A tryptophan, set in a helix just ahead of a lysine, an arginine and a phenylalanine, was the most distinctive residue of this site on Cmr5, a CRISPR type III-B/RAMP module-associated protein from Chloroflexota. The binder was a 119-residue nanobody. All structures and binding verdicts here came from calculation, with no experimental measurement behind them.

Target sequence, possibly a single domain: MTEQYTRQQTLQQRRAAHAWACVEQVPASIQKKYGSLVRGLPALVQSDGLGQTLAFLKAKAGGNADKEHMVAYNHIADWVSTELQADGDLLTWLLGRSTADYRRATAEALAYLNWLKRFAEAKGWQEEGQ

Starting nanobody: EVQLQESGGGLVQAGGSLRLSCAASGRTDSILGMGWFRQAPGKEREFVAEILRSISLSYYADSVKGRFTISRDNAKNTVYLQMNSLKPEDTAVYYCAAMLFDNIDDYYWGQGTQVTVSS

Predicted starting complex, target first:
């Protein structure tokens, strides 16, 4: 009981620490766009699934590594790939995975995205009129 | 469940300081983080500061960074918000918030304490 309880607290703190480090590095030029984007990503994952959300981010980035969509993709992928020990591009890796792996990746992505969203809100990052 | 009790609010002149306290009771061993939000009349509740159970991570809204400091006393299950260089725009009801590891989507809330900064 106590060990399981401590492990869950440690995992949440690790998610939070990683997400905060990522948010701190978002370039000033895209901060408001990044914030508006990540505020909506948890709902998009819940409605369309992780794979379709990742595909959407890559498509909107259009090969531009500096665009907020690609920055968000990389933040999600770095955390999820580390936790699931995925090699290579996360979206490509997911296409070859079992249903159990996909579900675990989705759960980790949602938990991590909630921290990104929380920190974007703390920073006041949002576009006007959004 | 978790109960939160704020104290330390009041009226202060611009440039002054206040220290808020929030004591937690109940399922305190389930608390992952504690922090502060504030709500000014006619505005939505906004984040102010939060400290996670690990001492290595505390974070702040940009509007208060450098002026406010959050700290905790784990033995008392209490968090503090030291508010310095107060401005009239800091006037709000300040709410203590606690996040539990088993429900990270919701906060437990205190009743609030009024902070009024006069010019």

Numbering ran sequentially along each chain, without an antibody scheme. Every substitution was in the nanobody, and each design was built from and compared with the best so far, called the working design.

The first design combined p.Leu32Thr in CDR1 with p.Leu57Val in CDR2, and computed binding went down. Both substitutions shortened a hydrophobic side chain, but neither the start nor this variant could be placed reliably on the target, so no contacts explained the drop.

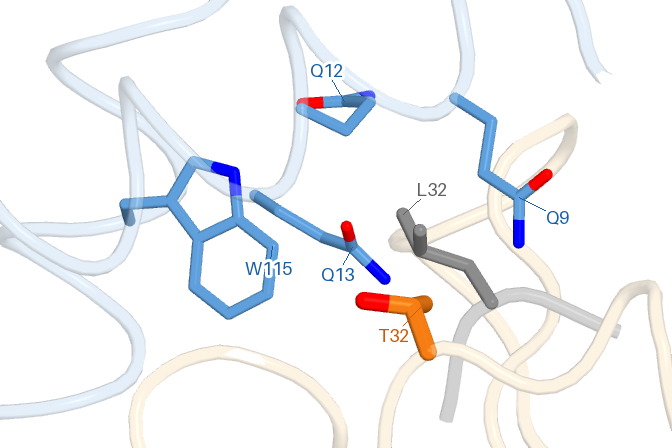
The p.Leu32Thr substitution near target Gln9, Gln12, Gln13 and Trp115, with the old side chain gray, the new one orange and target residues blue. These views use one predicted model apiece and draw its polar contacts as dashes; a bond that most other predictions lack is treated as absent in the text.

With p.Tyr59Glu in CDR2 and p.Phe101Ile in CDR3, the nanobody was less likely to bind, by the model. Two aromatic rings gave way to an acid and a branched aliphatic group. The pose was again uncertain, leaving the cause open, and the start remained the working design.

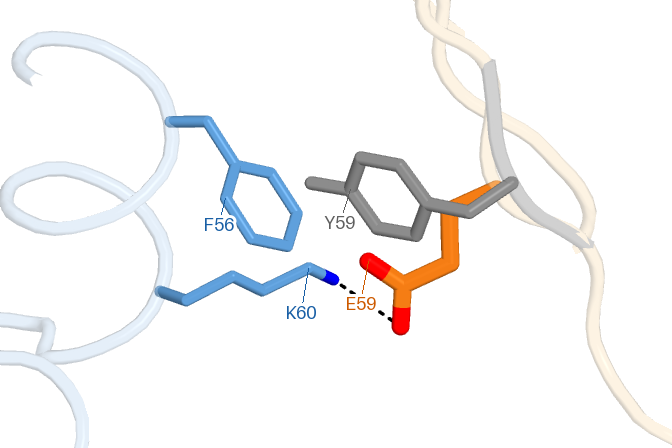
The p.Tyr59Glu substitution near target Phe56 and Lys60, with the old binder overlaid on the new pose.

Next came p.Ser54Ile and p.Ser56Asp in CDR2 with p.Phe101Trp in CDR3, which together were expected to enhance affinity. A credible pose emerged, with Ile54 against the target's Gln9 and Gln13, and Trp101 against its Gln8 and Gln9. Asp56 found no stable partner. Glutamine has a nonpolar stretch below its amide, so the larger hydrophobic groups plausibly found something to rest on. All three were carried forward.

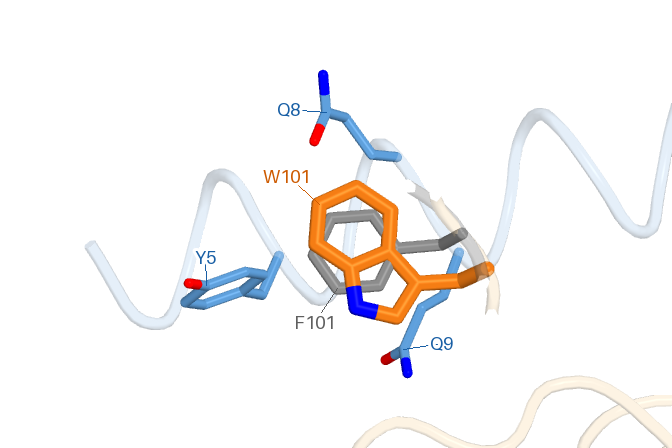
The p.Phe101Trp substitution beside target Tyr5, Gln8 and Gln9.

Pairing p.Leu57Arg with p.Ile104Trp in CDR3 sent computed binding sharply down. Leu57 had lain against the target's Trp20, while Ile104 had met target Asn114 and Trp115 and hydrogen-bonded through the backbone to Arg118. The variant had no dependable pose. Charge at a hydrophobic contact or excess bulk at a snug one could have been responsible.

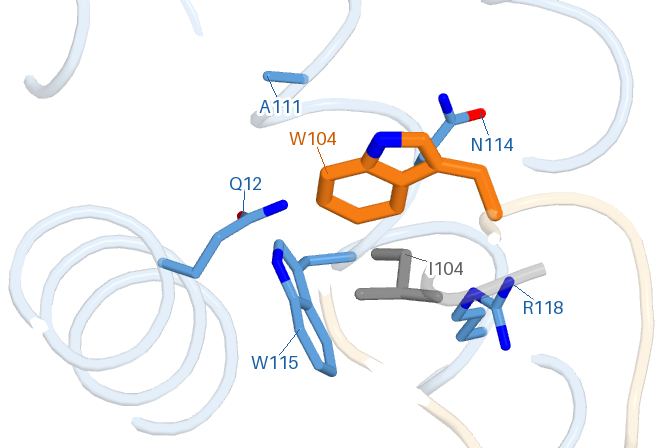
The p.Ile104Trp substitution among target Gln12, Ala111, Asn114, Trp115 and Arg118.

A design carrying p.Leu52Phe in CDR2 and p.Tyr107Arg in CDR3 was more likely to bind, by the model, and became the working design. Position 52 kept the target's Trp115 and exchanged Gln13 for Ala16, a nonpolar setting that may have suited a ring. Tyr107 had packed and hydrogen-bonded with target Arg118, whereas Arg107 merely put a like charge near it, which hardly explained a gain.

Elsewhere, binder Arg53 formed a salt bridge with target Glu3, and Ile55 gained a backbone hydrogen bond to target Gln13 as Leu32 lost one. Ile54 slipped off the target's Gln9 and Gln13.

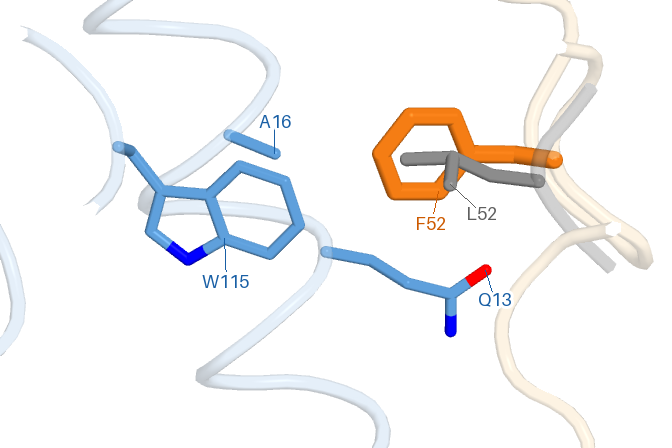
The p.Leu52Phe substitution beside target Gln13, Ala16 and Trp115.

Computed binding rose steeply with p.Arg53Val, p.Tyr59Glu and p.Trp101Ile, and all three were kept. Val53 gave up the bridge to target Glu3 and made no lasting contact. Glu59 retained the tyrosine's contacts with target Trp20 and Ala122, but not Phe119. Ile101, like the tryptophan, lay against target Gln8 and Gln9 with a backbone hydrogen bond to Gln12.

The pose also shifted: binder Phe52 moved from the target's Ala16 and Trp115 to Phe119 and Ala122, framework Phe37 reached target Glu121, and Leu32 left target Gln13. Smaller side chains may have let the nanobody settle differently. Glu59 and Ile101 had both appeared in the second design, so their value apparently depended on the surrounding sequence.

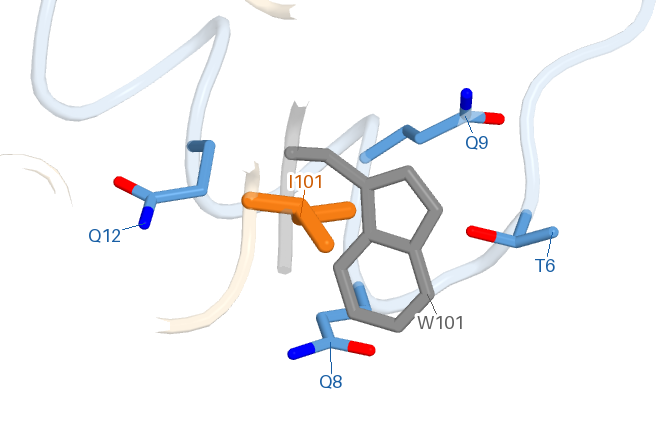
The p.Trp101Ile substitution near target Thr6, Gln8, Gln9 and Gln12.

Adding p.Ser58Thr in CDR2 and p.Asn103Asp in CDR3 was expected to enhance affinity, and this became the working design. Neither position touched the target consistently before or after, although neighboring Leu57 picked up the target's Phe119. An indirect effect on loop shape was possible, but the contacts did not establish one.

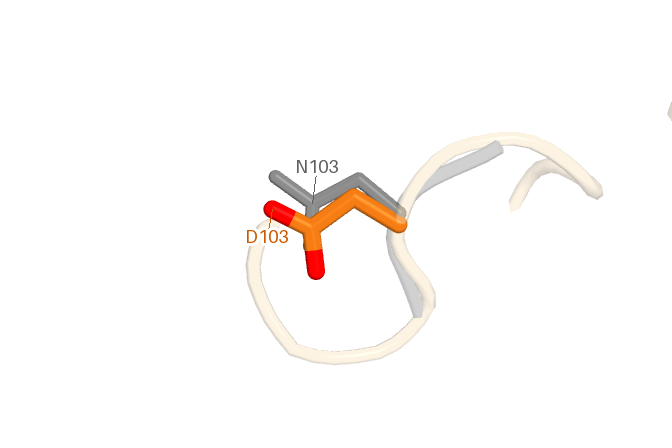
The p.Asn103Asp substitution, with no target residue close enough to be drawn.

Three CDR2 substitutions, p.Ile54Phe, p.Ile55Asp and p.Leu57Tyr, made the nanobody far less likely to bind, by the model. In the working design, Ile54 was back against target Gln9 and Gln13 and also met Trp115. Ile55 nestled among the target's Gln13, Ala16, Ala17, Trp20 and Phe119, and Leu57 covered those last two rings. No trustworthy pose survived. Burying an acid there would probably have been costly, though the added rings might also have fitted poorly.

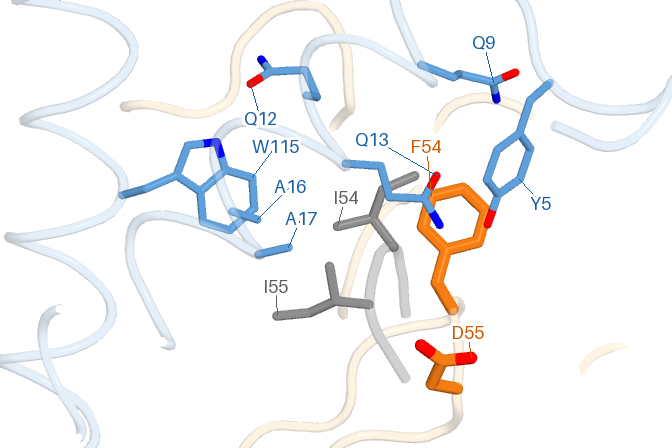
The p.Ile54Phe and p.Ile55Asp substitutions overlaid on the earlier pose, near target Gln9, Gln13, Ala16, Ala17 and Trp115.

For p.Leu57Ile with p.Ile101Phe, the outcome was a large fall in computed binding. Ile57 still reached the target's Trp20 but lost Phe119, while Phe101 kept the isoleucine's contacts with target Gln8, Gln9 and Gln12. Binder Asp105 lost its salt bridge to target Arg118, and Glu59 gained one to target Lys123. The new bridge apparently did not compensate, and the lost packing suggested that even leucine's isomer was an imperfect replacement.

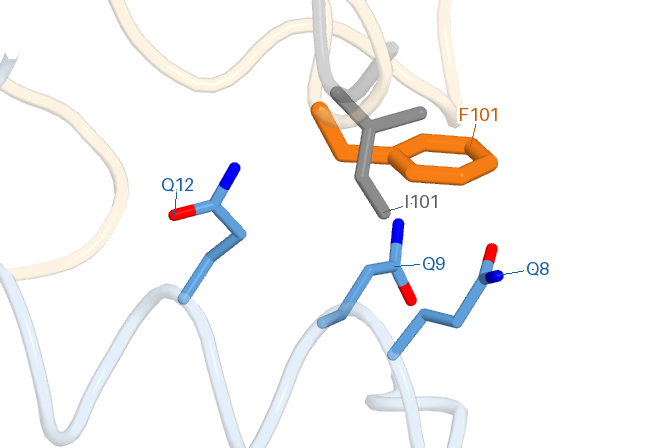
The p.Ile101Phe substitution beside target Gln8, Gln9 and Gln12.

In CDR3, p.Ile101Ala, p.Asp105Lys and p.Arg107Phe were together expected to reduce affinity greatly. Asp105 had formed salt bridges with the target's Lys117 and Arg118. Arg107, although still near that arginine, by then also paired with target Glu121. The variant could not be placed with confidence. Reversing one charge and removing the other presumably spoiled this match, while alanine offered little to cover the target's Gln8 and Gln9.

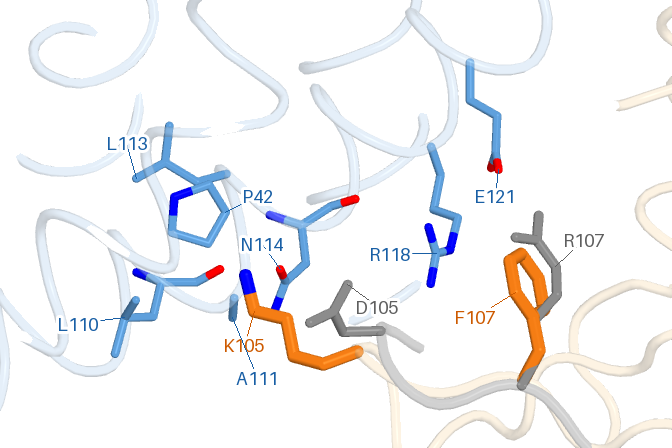
The p.Asp105Lys and p.Arg107Phe substitutions overlaid on the earlier pose, near target Asn114, Arg118 and Glu121.

The combination of p.Leu32Arg and p.Leu57Trp was much less likely to bind, by the model. Leu32 had rested on the target's Gln12 and Trp115, and Leu57 on its Trp20 and Phe119. The pose became unreliable, perhaps because a long charged chain and a broad indole could not occupy spaces that suited leucine.

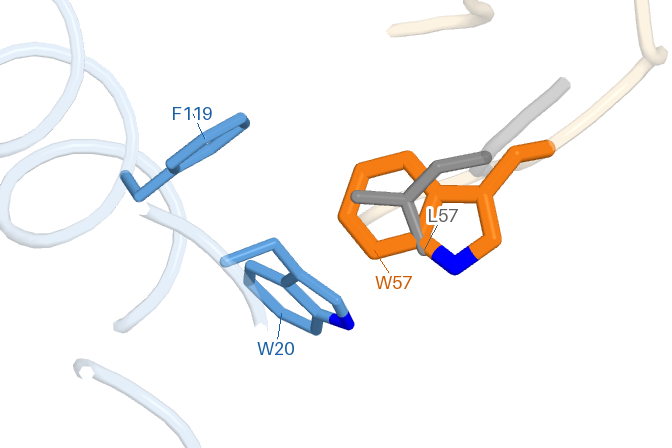
The p.Leu57Trp substitution overlaid on the earlier pose, beside target Trp20 and Phe119.

Computed binding dropped heavily with p.Phe52Trp, p.Ile55Val and p.Ile101Leu, and no convincing pose remained. All three preserved hydrophobic character but altered shape. Tryptophan enlarged the ring facing target Phe119 and Ala122, valine shortened the side chain by Ala16 and Ala17, and leucine moved the branch point over Gln8 and Gln9. Hydrophobicity alone seemed insufficient, though the culprit could not be singled out.

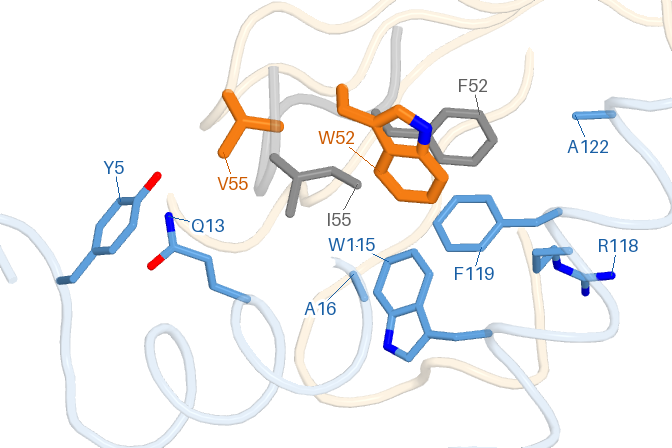
The p.Ile55Val and p.Phe52Trp substitutions overlaid on the earlier pose, near target Gln13, Ala16, Trp115, Phe119 and Ala122.

Introducing p.Ile54Gln and p.Arg107Met was expected to reduce affinity substantially. Glutamine put a polar group where isoleucine had packed against the target's Gln9, Gln13 and Trp115, and methionine could not supply the salt bridge to target Glu121. Either might have mattered, but the variant gave no firm pose to inspect.

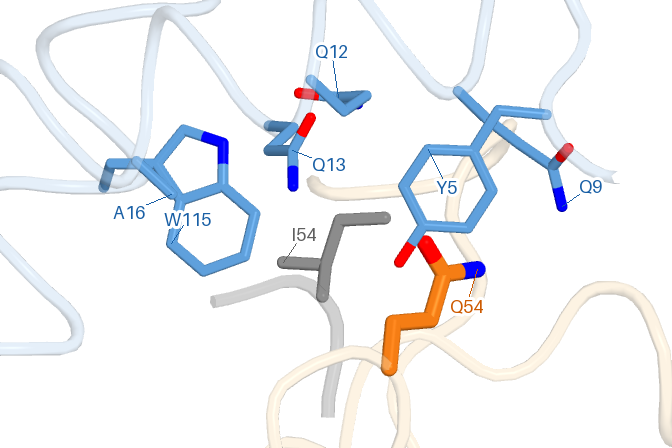
The p.Ile54Gln substitution overlaid on the earlier pose, near target Gln9, Gln12, Gln13 and Trp115.

When p.Leu32Gln, p.Ile55His and p.Arg107Asn were combined, computed binding went far down and the placement was uncertain. Polar groups replaced the aliphatic contacts with target Trp115 and the patch around Trp20, and the charge facing target Glu121 disappeared. Polar side chains pay to shed water, and these may have found no partners to repay that cost.

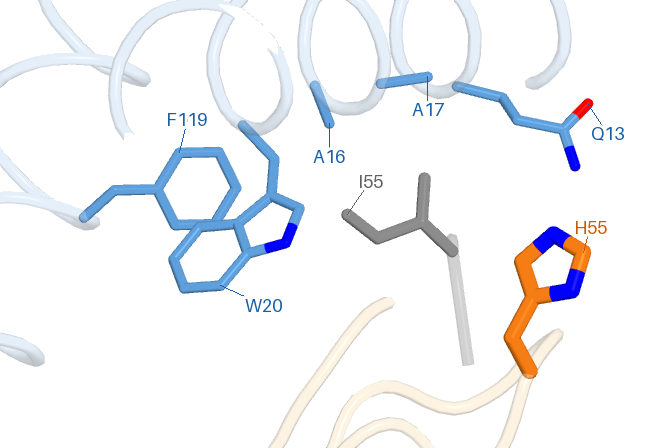
The p.Ile55His substitution overlaid on the earlier pose, among target Gln13, Ala16, Ala17, Trp20 and Phe119.

By the model, p.Leu32Gln with p.Ile55Leu and p.Asp105Glu left the nanobody far less likely to bind, without a well-defined pose. Leucine changed the branching beside target Ala16 and Phe119, and glutamate lengthened the acid serving target Lys117 and Arg118. Geometry may have mattered at both, but binder Gln32 was present again and could have caused the loss itself.

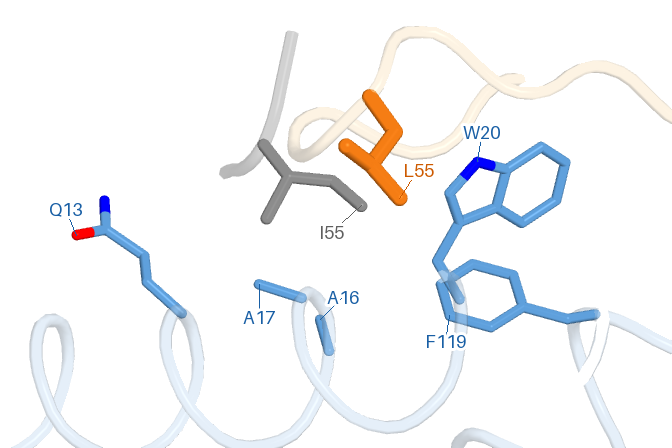
The p.Ile55Leu substitution among target Gln13, Ala16, Ala17, Trp20 and Phe119.

A large reduction in affinity was expected from p.Leu32Ile, p.Ile54Met and p.Arg107Ser. The first two reshaped side chains that had both touched the target's Trp115, and serine could not replace the bridge to target Glu121. The pose was no longer credible. Every design that removed Arg107 fared badly, although always with other substitutions alongside.

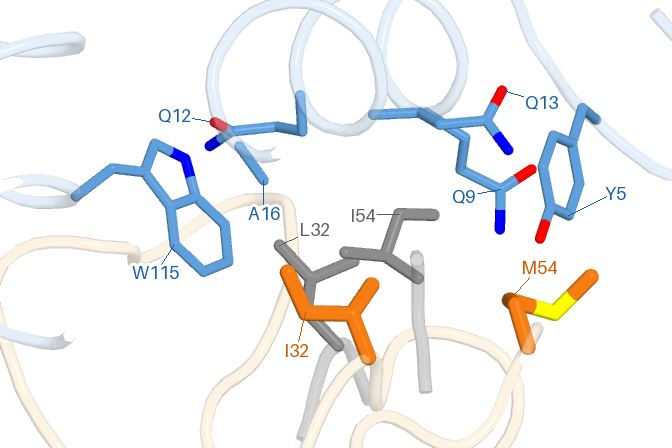
The p.Ile54Met and p.Leu32Ile substitutions overlaid on the earlier pose, near target Gln9, Gln12, Gln13 and Trp115.

With p.Ile104Leu and p.Asp105Asn, computed binding went down. Leu104 preserved the packing on target Asn114 and Trp115, and both positions kept their backbone hydrogen bonds to target Arg118. Asn105, however, lost the salt bridges to the target's Lys117 and Arg118 and the contact with Asn114. The missing negative charge was the likeliest cause, though it was not tested alone.

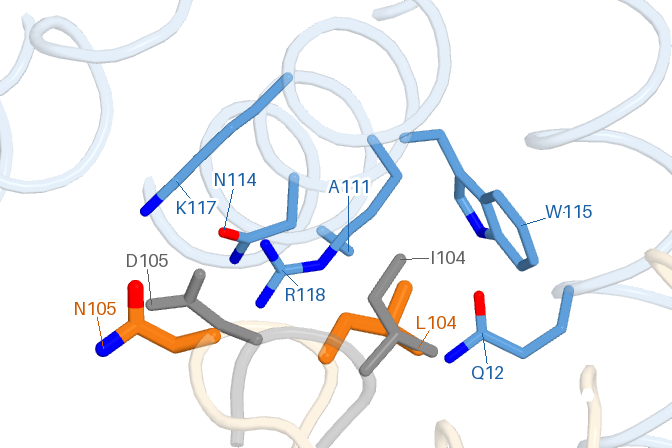
The p.Ile104Leu and p.Asp105Asn substitutions near target Asn114, Trp115, Lys117 and Arg118.

The best design overall was therefore the seventh, carrying p.Leu52Phe, p.Arg53Val, p.Ser54Ile, p.Ser56Asp, p.Ser58Thr, p.Tyr59Glu, p.Phe101Ile, p.Asn103Asp and p.Tyr107Arg. It had a confidently modelled interface and was far more likely to bind than the start, by the model.

Its sequence: EVQLQESGGGLVQAGGSLRLSCAASGRTDSILGMGWFRQAPGKEREFVAEIFVIIDLTEYADSVKGRFTISRDNAKNTVYLQMNSLKPEDTAVYYCAAMLIDDIDDRYWGQGTQVTVSS

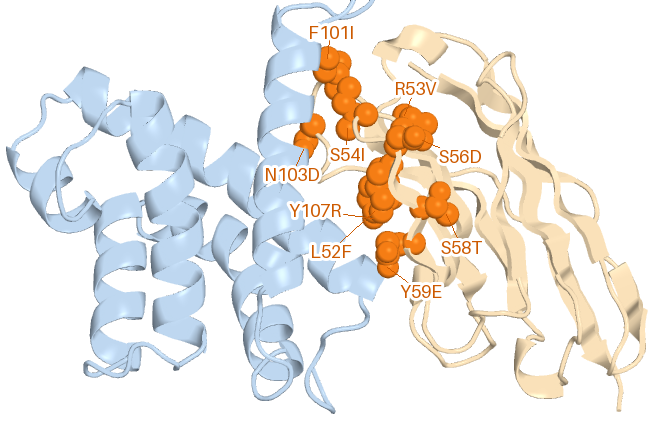
The whole final complex, with the target pale blue, the binder pale orange and side chains that differ from the start as orange spheres.

For this target, the predictions favored closely fitted hydrophobic side chains across the helical face. Binder Ile55 and Leu57 covered the patch around target Trp20 and Phe119, while Phe52 met Phe119 and Ala122. Binder Leu32, Ile54, Met99 and Ile104 surrounded target Trp115, and Ile101 lay over target Gln8 and Gln9. Framework Phe37 and Phe47 extended the contact to the target's Glu121 and Ala122, and backbone hydrogen bonds involving binder Asp29, Ile54, Ile101, Ile104 and Asp105 added polar anchors.

The predictions also favored complementary charges in CDR3: an aspartate at 105 for the target's Lys117 and Arg118, and an arginine at 107 for its Glu121. They disfavored designs that removed those charges, put polar or charged groups at binder positions 32, 54, 55 or 57, or added bulky rings at 54, 57 or 104. Since substitutions always came in groups, these were inferences from combinations, but even conservative changes of shape among the hydrophobic contacts repeatedly accompanied weaker predicted binding.